Client: The target is L-rhamnose mutarotase from the Terrabacteria group.

Target sequence: MKIGLHTRLKPGAEERYEEYHRAVWPEVLEGIRRVGISKYVIFRDGLDLFHFIECDDYDHAIAELARSPLNQKWEAEMAPMTTVAHDFSGKGSDRMSLIFEL

Starting minibinder sequence: MSIEELLREFESLIEQVREIIPGSMQDQMFEAVFRDLRAKYESGAVKTPEDRETHKDGLREMIEVTENALRELRAQQ

A model of the two together, with the target as the first chain:
Amino acid sequence: MKIGLHTRLKPGAEERYEEYHRAVWPEVLEGIRRVGISKYVIFRDGLDLFHFIECDDYDHAIAELARSPLNQKWEAEMAPMTTVAHDFSGKGSDRMSLIFEL
Amino acid sequence: MSIEELLREFESLIEQVREIIPGSMQDQMFEAVFRDLRAKYESGAVKTPEDRETHKDGLREMIEVTENALRELRAQQ
């Protein structure tokens, strides 16, 4: 399944956010693969962040990440830089609608 | 294994990571996660059987993650 997310940076956080993502902790990358995420890309346009995710079961993946101490720590590092963060609650407040797929 | 046993195993693995890369960001990250998991358990917040299984699962994940990190670090020595 294909998932699109919209999150948002605080003004001035752009370079630091990109720096963290040039060298994501290897353990975080392994955790993402472990929950069944096969592709994850992030696009930035100004302060807006657009995430594209491919996985078999997104609801299962985010439930596993929400319980992961490692993901919790990574998200705590991201929190000071965002005004709209990735939603791990299952409410999907960051989810965009998929309106076309070729 | 009990939560106490899993905490001891995770701590032992972190000590081995610190031996190779003391004061690194990885070392600090593992230590911070360990302290959070230990503190939550010691506070009494892990009460129900479901809470205990969730806490064990998190510790098992961290043990596996740290073992993999050690394997990679040792291969680079």

Consultant: Every structure and binding effect here is predicted by computer rather than measured.

Client: Does mutating M to E at position 29, T to R at 54, E to A at 61 and E to P at 64 give the binder better affinity?

Consultant: No, predicted affinity is poorer, so the starting design stays. There, binder M29 rests against target W25, E27 and L70, while T54 grazes target R67, E61 hydrogen-bonds to target S68, and E64 forms a salt bridge with target R34. The candidate has no reliable pose. A charge in a partly hydrophobic site, lost polar contacts or a proline in helix 3 could each contribute.

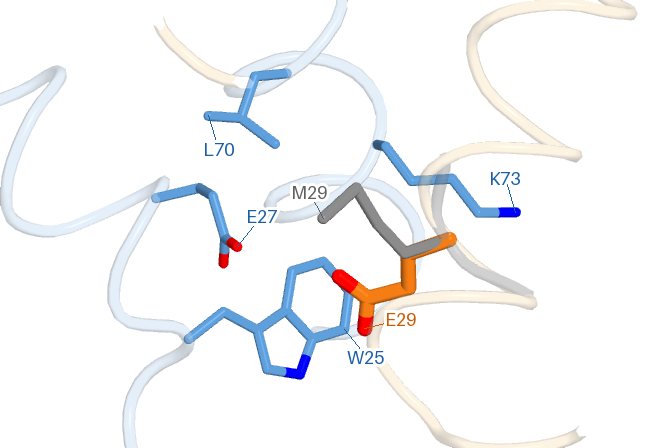
M to E at position 29, overlaid on the earlier pose, with the old side chain gray, the new one orange and target W25, E27, L70 and K73 blue. The close-ups each come from a single predicted structure, whose polar contacts are dashed; only those that persist from model to model count as bonds in the text.

Client: Does Q to E at position 26 enhance binding?

Consultant: No, predicted binding is about the same, and the mutation is not kept. The glutamine hydrogen-bonds to target E27, whereas glutamate puts a like charge beside it. Binder M25 meanwhile settles against target W25, which may offset that cost.

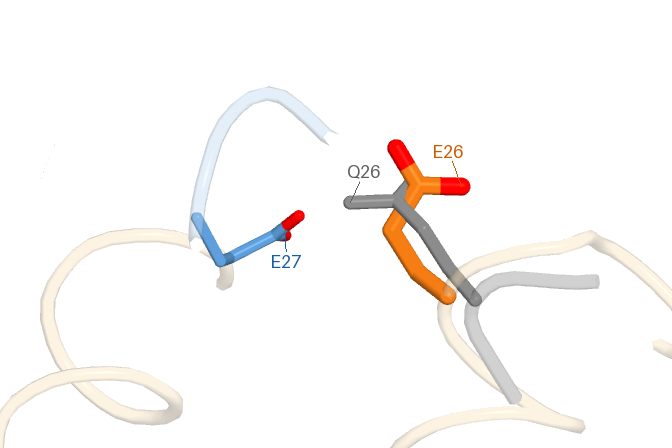
Q to E at position 26, beside target E27.

Client: Would switching to the candidate with E to T at position 61 improve our hit?

Consultant: No, it is a predicted setback. Binder E61, on helix 3, lies against target S68 and hydrogen-bonds to it. The new binding mode is uncertain, but threonine may be too short to make that bond, and it is less suited to a helix.

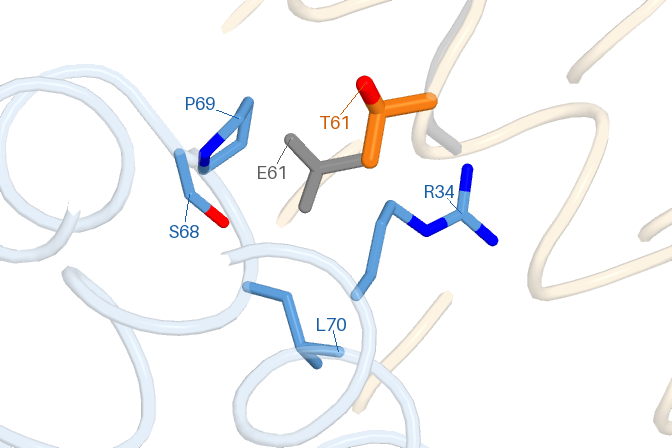
E to T at position 61, overlaid on the earlier pose, near target R34, S68, P69 and L70.

Client: What's the verdict on A to S at position 45, P to E at 49, G to D at 58 and L to A at 59?

Consultant: Unfavorable: weaker predicted binding. Of these binder residues, only G58 reaches the target, brushing P69, and the candidate cannot be placed with confidence. Aspartate might crowd that proline, or losing leucine might loosen the binder's fold, but the contacts do not settle it.

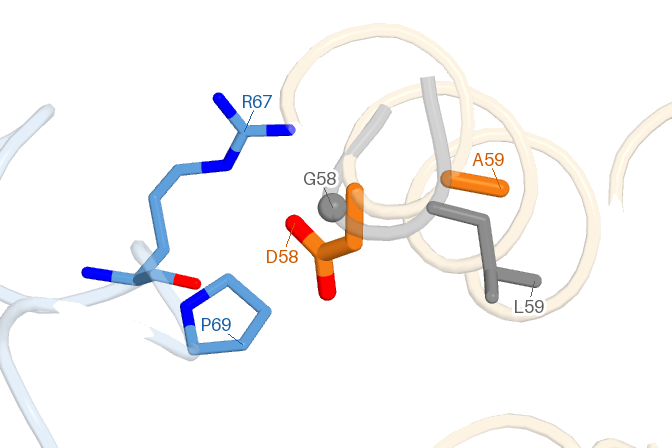
G to D at position 58 and L to A at 59, with target R67 and P69.

Client: What would you anticipate from M to L at position 62?

Consultant: A decline in predicted binding. Binder M62 fits against target P69 and L70, and no dependable pose emerges with leucine. Both side chains are hydrophobic, so the site may need methionine's reach and flexible, unbranched shape.

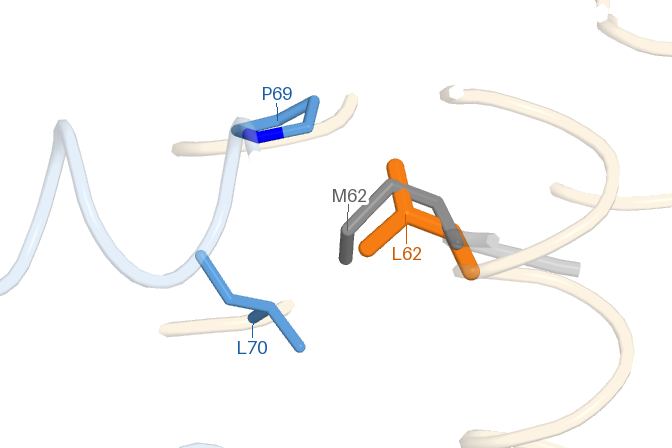
M to L at position 62, with target P69 and L70.

Client: Does N to H at position 68 give better affinity than the best design so far?

Consultant: No, computed affinity is about equal, so the starting design still stands. The asparagine only skims target E30 and R34, and histidine makes no lasting contact, so little is lost or gained.

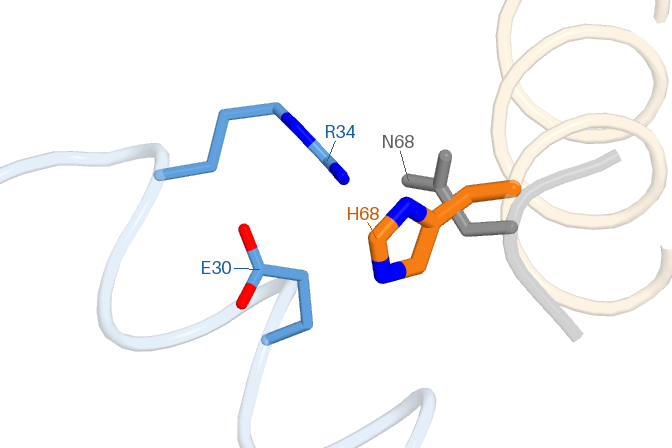
N to H at position 68, with target E30 and R34.

Client: Does M to H at position 25 enhance binding?

Consultant: Yes, it enhances predicted binding, and this becomes the best design so far. The methionine on helix 2 hardly meets target W25, whereas histidine packs against it. Its flat ring may offer a better surface for the tryptophan.

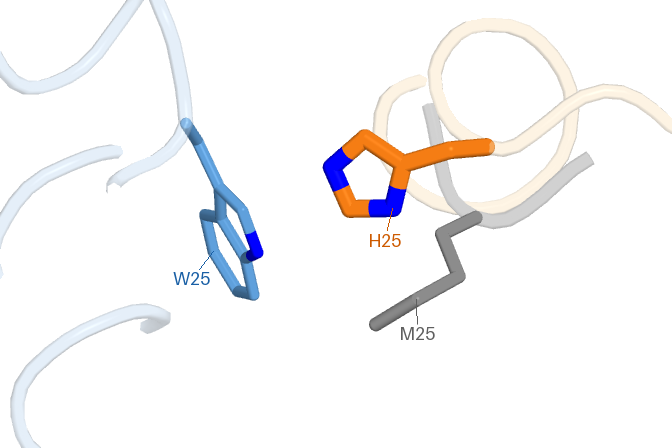
M to H at position 25, beside target W25.

Client: Would H to S at position 25, Q to E at 26, V to I at 33 and N to R at 68 together improve our hit?

Consultant: Yes, a large predicted improvement, and all four carry forward. Binder S25 hydrogen-bonds to target W25 in place of the ring packing. Binder E26 gives up the hydrogen bond to target E27 but lies against it and P26, despite the like charge. Binder I33 keeps valine's contact with target K73 and also reaches L70.

On helix 3, binder R68 now leans on target R34, another like-charge pairing, and binder A69 gains contact with target E27. Broader packing may outweigh the repulsions, but no single mutation can take the credit.

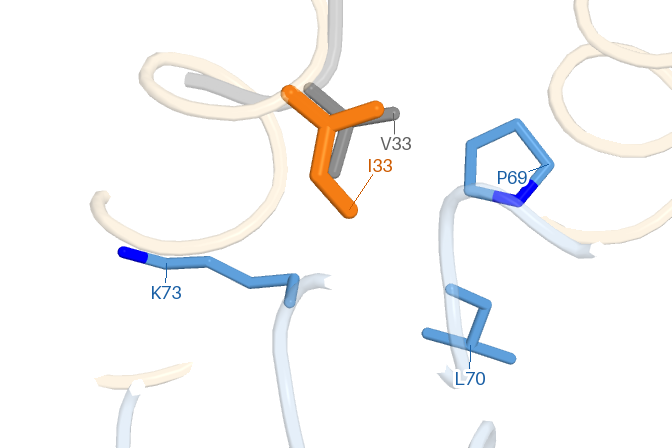
V to I at position 33, with target P69, L70 and K73.

Client: What's the binding verdict on E to D at position 26?

Consultant: Unfavorable: much weaker predicted binding, so glutamate stays. It rests on target P26 and E27, while the aspartate candidate has no trustworthy pose. The charge is unchanged, and glutamine and glutamate fare alike in the starting design, so side-chain length or helix preference probably matters more here.

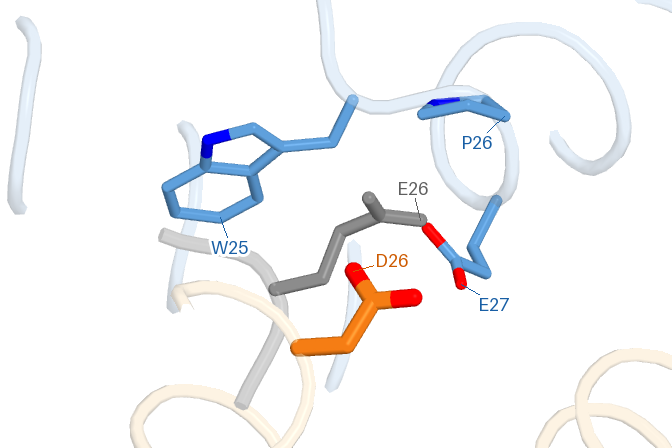
E to D at position 26, with target W25, P26 and E27.

Client: What outcome would you expect from M to S at position 29?

Consultant: A steep decline in predicted binding. Binder M29 spans target W25, E27 and L70, and with serine the complex is poorly defined. A small polar side chain probably cannot fill that space. The earlier loss with glutamate here is consistent with a need for nonpolar bulk, although other mutations accompany it.

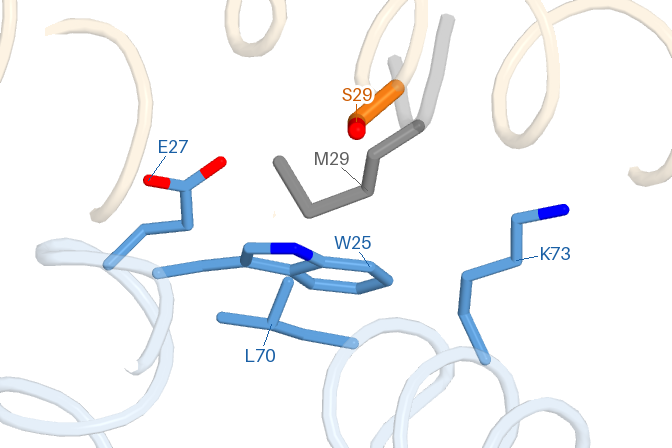
M to S at position 29, with target W25, E27, L70 and K73.

Client: Does E to R at position 72 give better affinity than the best design so far?

Consultant: Yes, far better predicted affinity, and the mutation is kept. The glutamate on helix 3 has no stable contact, whereas arginine lies against target P26 and forms a salt bridge with target E27. Binder R68 also gains a salt bridge to target E30. Long, positive side chains appear to suit this acidic stretch.

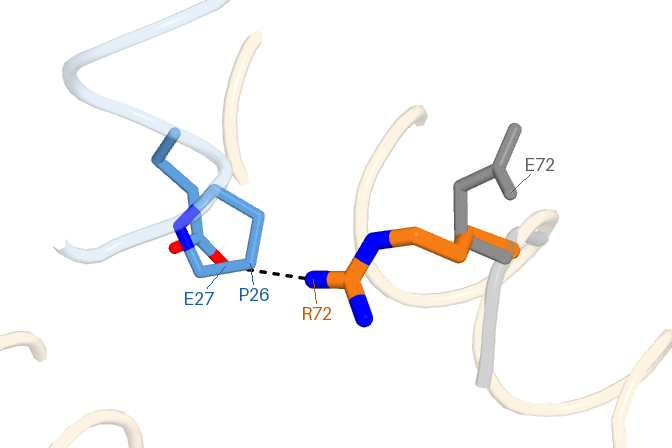
E to R at position 72, with target P26 and E27.

Client: Does combining R to K at position 8, E to K at 19, I to T at 33 and R to N at 68 enhance binding?

Consultant: No, it sharply reduces predicted binding. Positions 8 and 19, on helix 1, make no persistent target contact before or after. Threonine at 33 touches target P69 instead of L70 and K73. Asparagine at 68 only grazes target E30, losing the salt bridge and the packing against R34. These two interface changes are the likelier causes, though their shares cannot be separated.

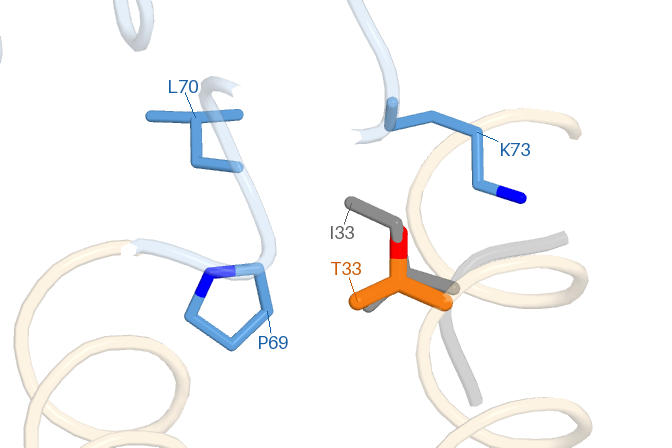
I to T at position 33, with target P69, L70 and K73.

Client: Would S to M at position 25, G to M at 58, E to T at 61 and R to H at 68 improve our hit?

Consultant: No, a major setback is predicted. The mutations remove the side chains that hydrogen-bond to target W25 and S68 and pair with target E30, and they add bulk near target P69. Without a credible pose, the new contacts are unknown. Threonine at 61 is unfavorable alone in the starting design, but it need not explain the whole loss.

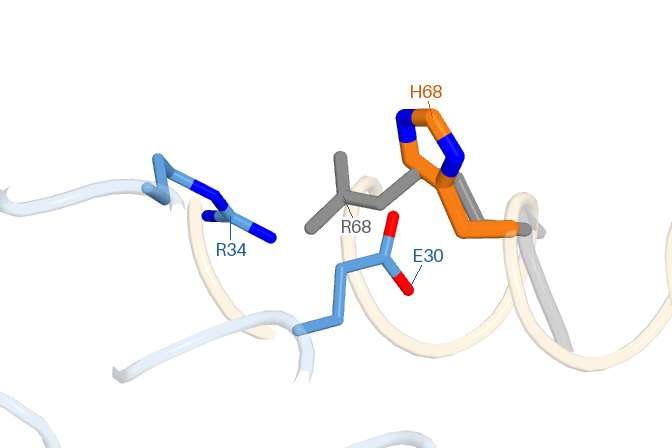
R to H at position 68, with target E30 and R34.

Client: What's the verdict on I to D at position 33?

Consultant: Unfavorable: far weaker computed binding. Binder I33 nestles against target L70 and K73, and no convincing arrangement emerges with aspartate. A nearby lysine might seem to invite an acid, but this spot probably depends on nonpolar packing against the leucine and the lysine's carbon chain.

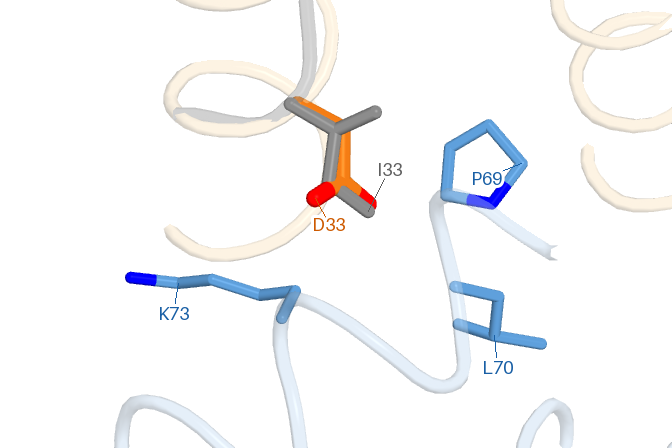
I to D at position 33, overlaid on the earlier pose, with target P69, L70 and K73.

Client: What would you anticipate from E to D at position 26, I to E at 33, V to E at 65 and R to F at 72?

Consultant: A large decline in predicted binding, with no clear pose. Binder V65 sits against target E27 and L70, so glutamate there could bring charge beside both an acid and a hydrophobic residue. Position 33 also becomes charged near target L70, and phenylalanine at 72 cannot form the salt bridge to target E27. Aspartate at 26 is very costly alone, so the effect of the others is unresolved.

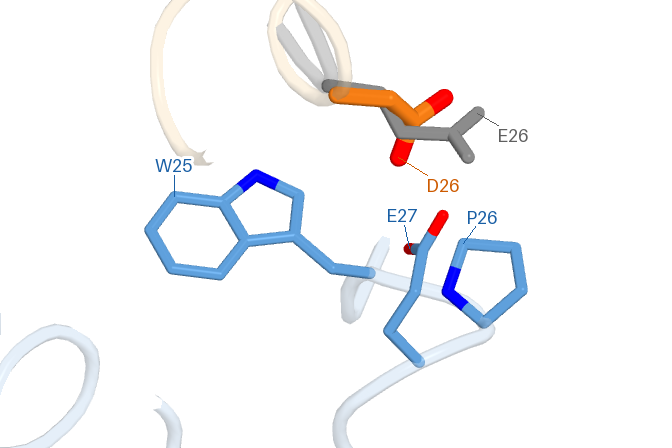
E to D at position 26, overlaid on the earlier pose, with target W25, P26 and E27.

Client: Does R to M at position 72 give better affinity than the best design so far?

Consultant: No, modelled affinity is much poorer. Methionine keeps neither of arginine's contacts with target P26 and E27, and the salt bridge from binder R68 to target E30 disappears too. Length without positive charge seems insufficient.

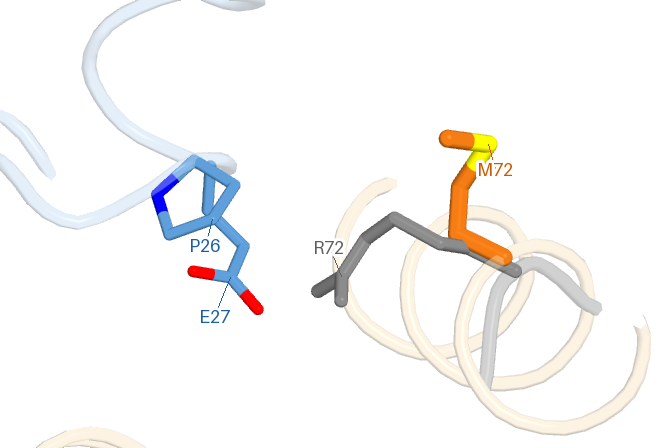
R to M at position 72, with target P26 and E27.

Client: Does R to P at position 68 enhance binding?

Consultant: No, it reduces predicted binding. Arginine pairs with target E30 and rests against R34, while proline holds no steady contact and may distort helix 3. The loss is smaller than with methionine at 72, perhaps because that mutation costs both salt bridges.

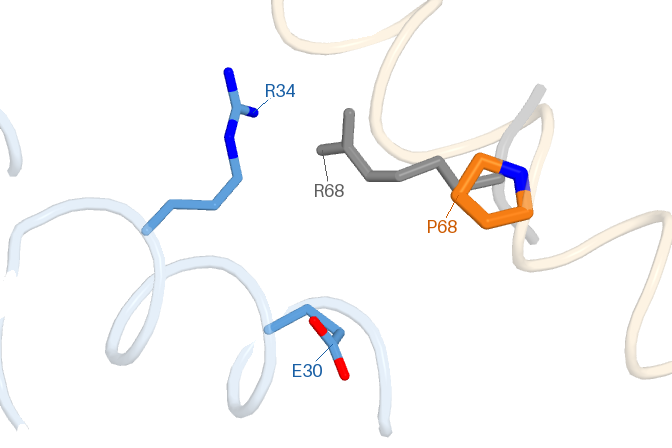
R to P at position 68, with target E30 and R34.

Client: Would switching to R to I at position 72 improve our hit?

Consultant: No, it is a large predicted setback. Isoleucine loses the contacts with target P26 and E27, and binder R68 again loses its salt bridge to target E30. As with methionine, this suggests that arginine at 72 also helps hold its neighbor on the helix against the target.

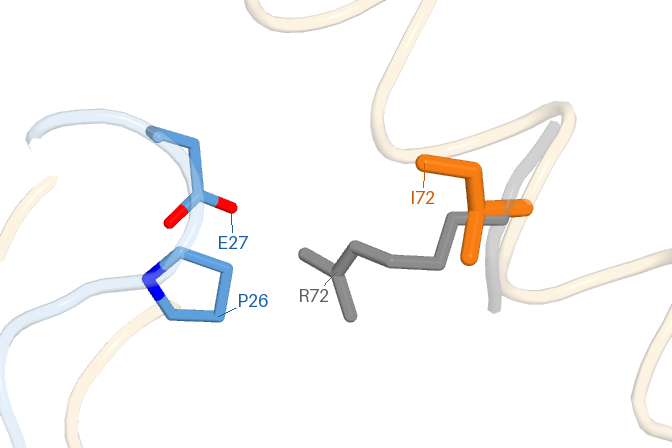
R to I at position 72, with target P26 and E27.

Client: Which design comes out best overall?

Consultant: The candidate that adds E to R at position 72, which is predicted to bind far better than the starting design. Relative to that start, it also carries M to S at position 25, Q to E at 26, V to I at 33 and N to R at 68.

Its sequence is: MSIEELLREFESLIEQVREIIPGSSEDQMFEAIFRDLRAKYESGAVKTPEDRETHKDGLREMIEVTERALRRLRAQQ

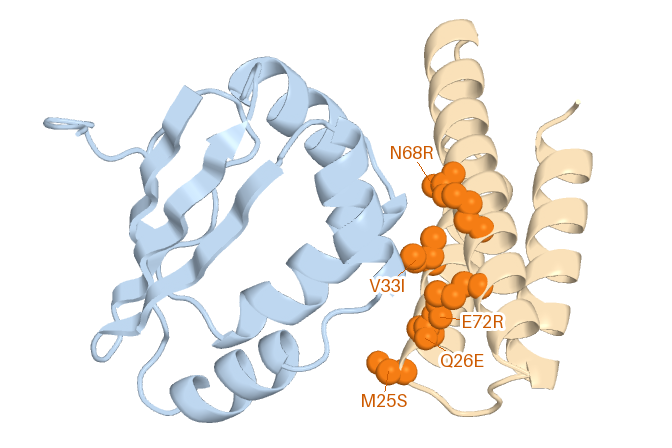
The whole final complex, with the target pale blue, the binder pale orange and the side chains that differ from the start as orange spheres.

Client: What does this target want from a binder?

Consultant: The predictions favor a nonpolar center built from helices 2 and 3. Binder M29 spans target W25, E27 and L70, binder I33 meets target L70 and K73, and binder M62 covers target P69 and L70. Binder F30, L37 and V65 add packing, though none is varied alone.

Around that center, they favor arginine at 72 and 68, paired with target E27 and E30 respectively, and glutamate at 61 to hydrogen-bond with target S68. Position 26 seems to need the length of glutamate or glutamine. Position 25 does well when it engages target W25, through histidine's packing or serine's hydrogen bond, though serine's own contribution is not isolated.

The predictions argue against small polar or acidic residues at 29 and 33, aspartate at 26, threonine at 61, leucine at 62, proline at 68 and hydrophobic replacements at 72. Even mutations that preserve charge or hydrophobicity can be costly here when they change a side chain's reach or shape.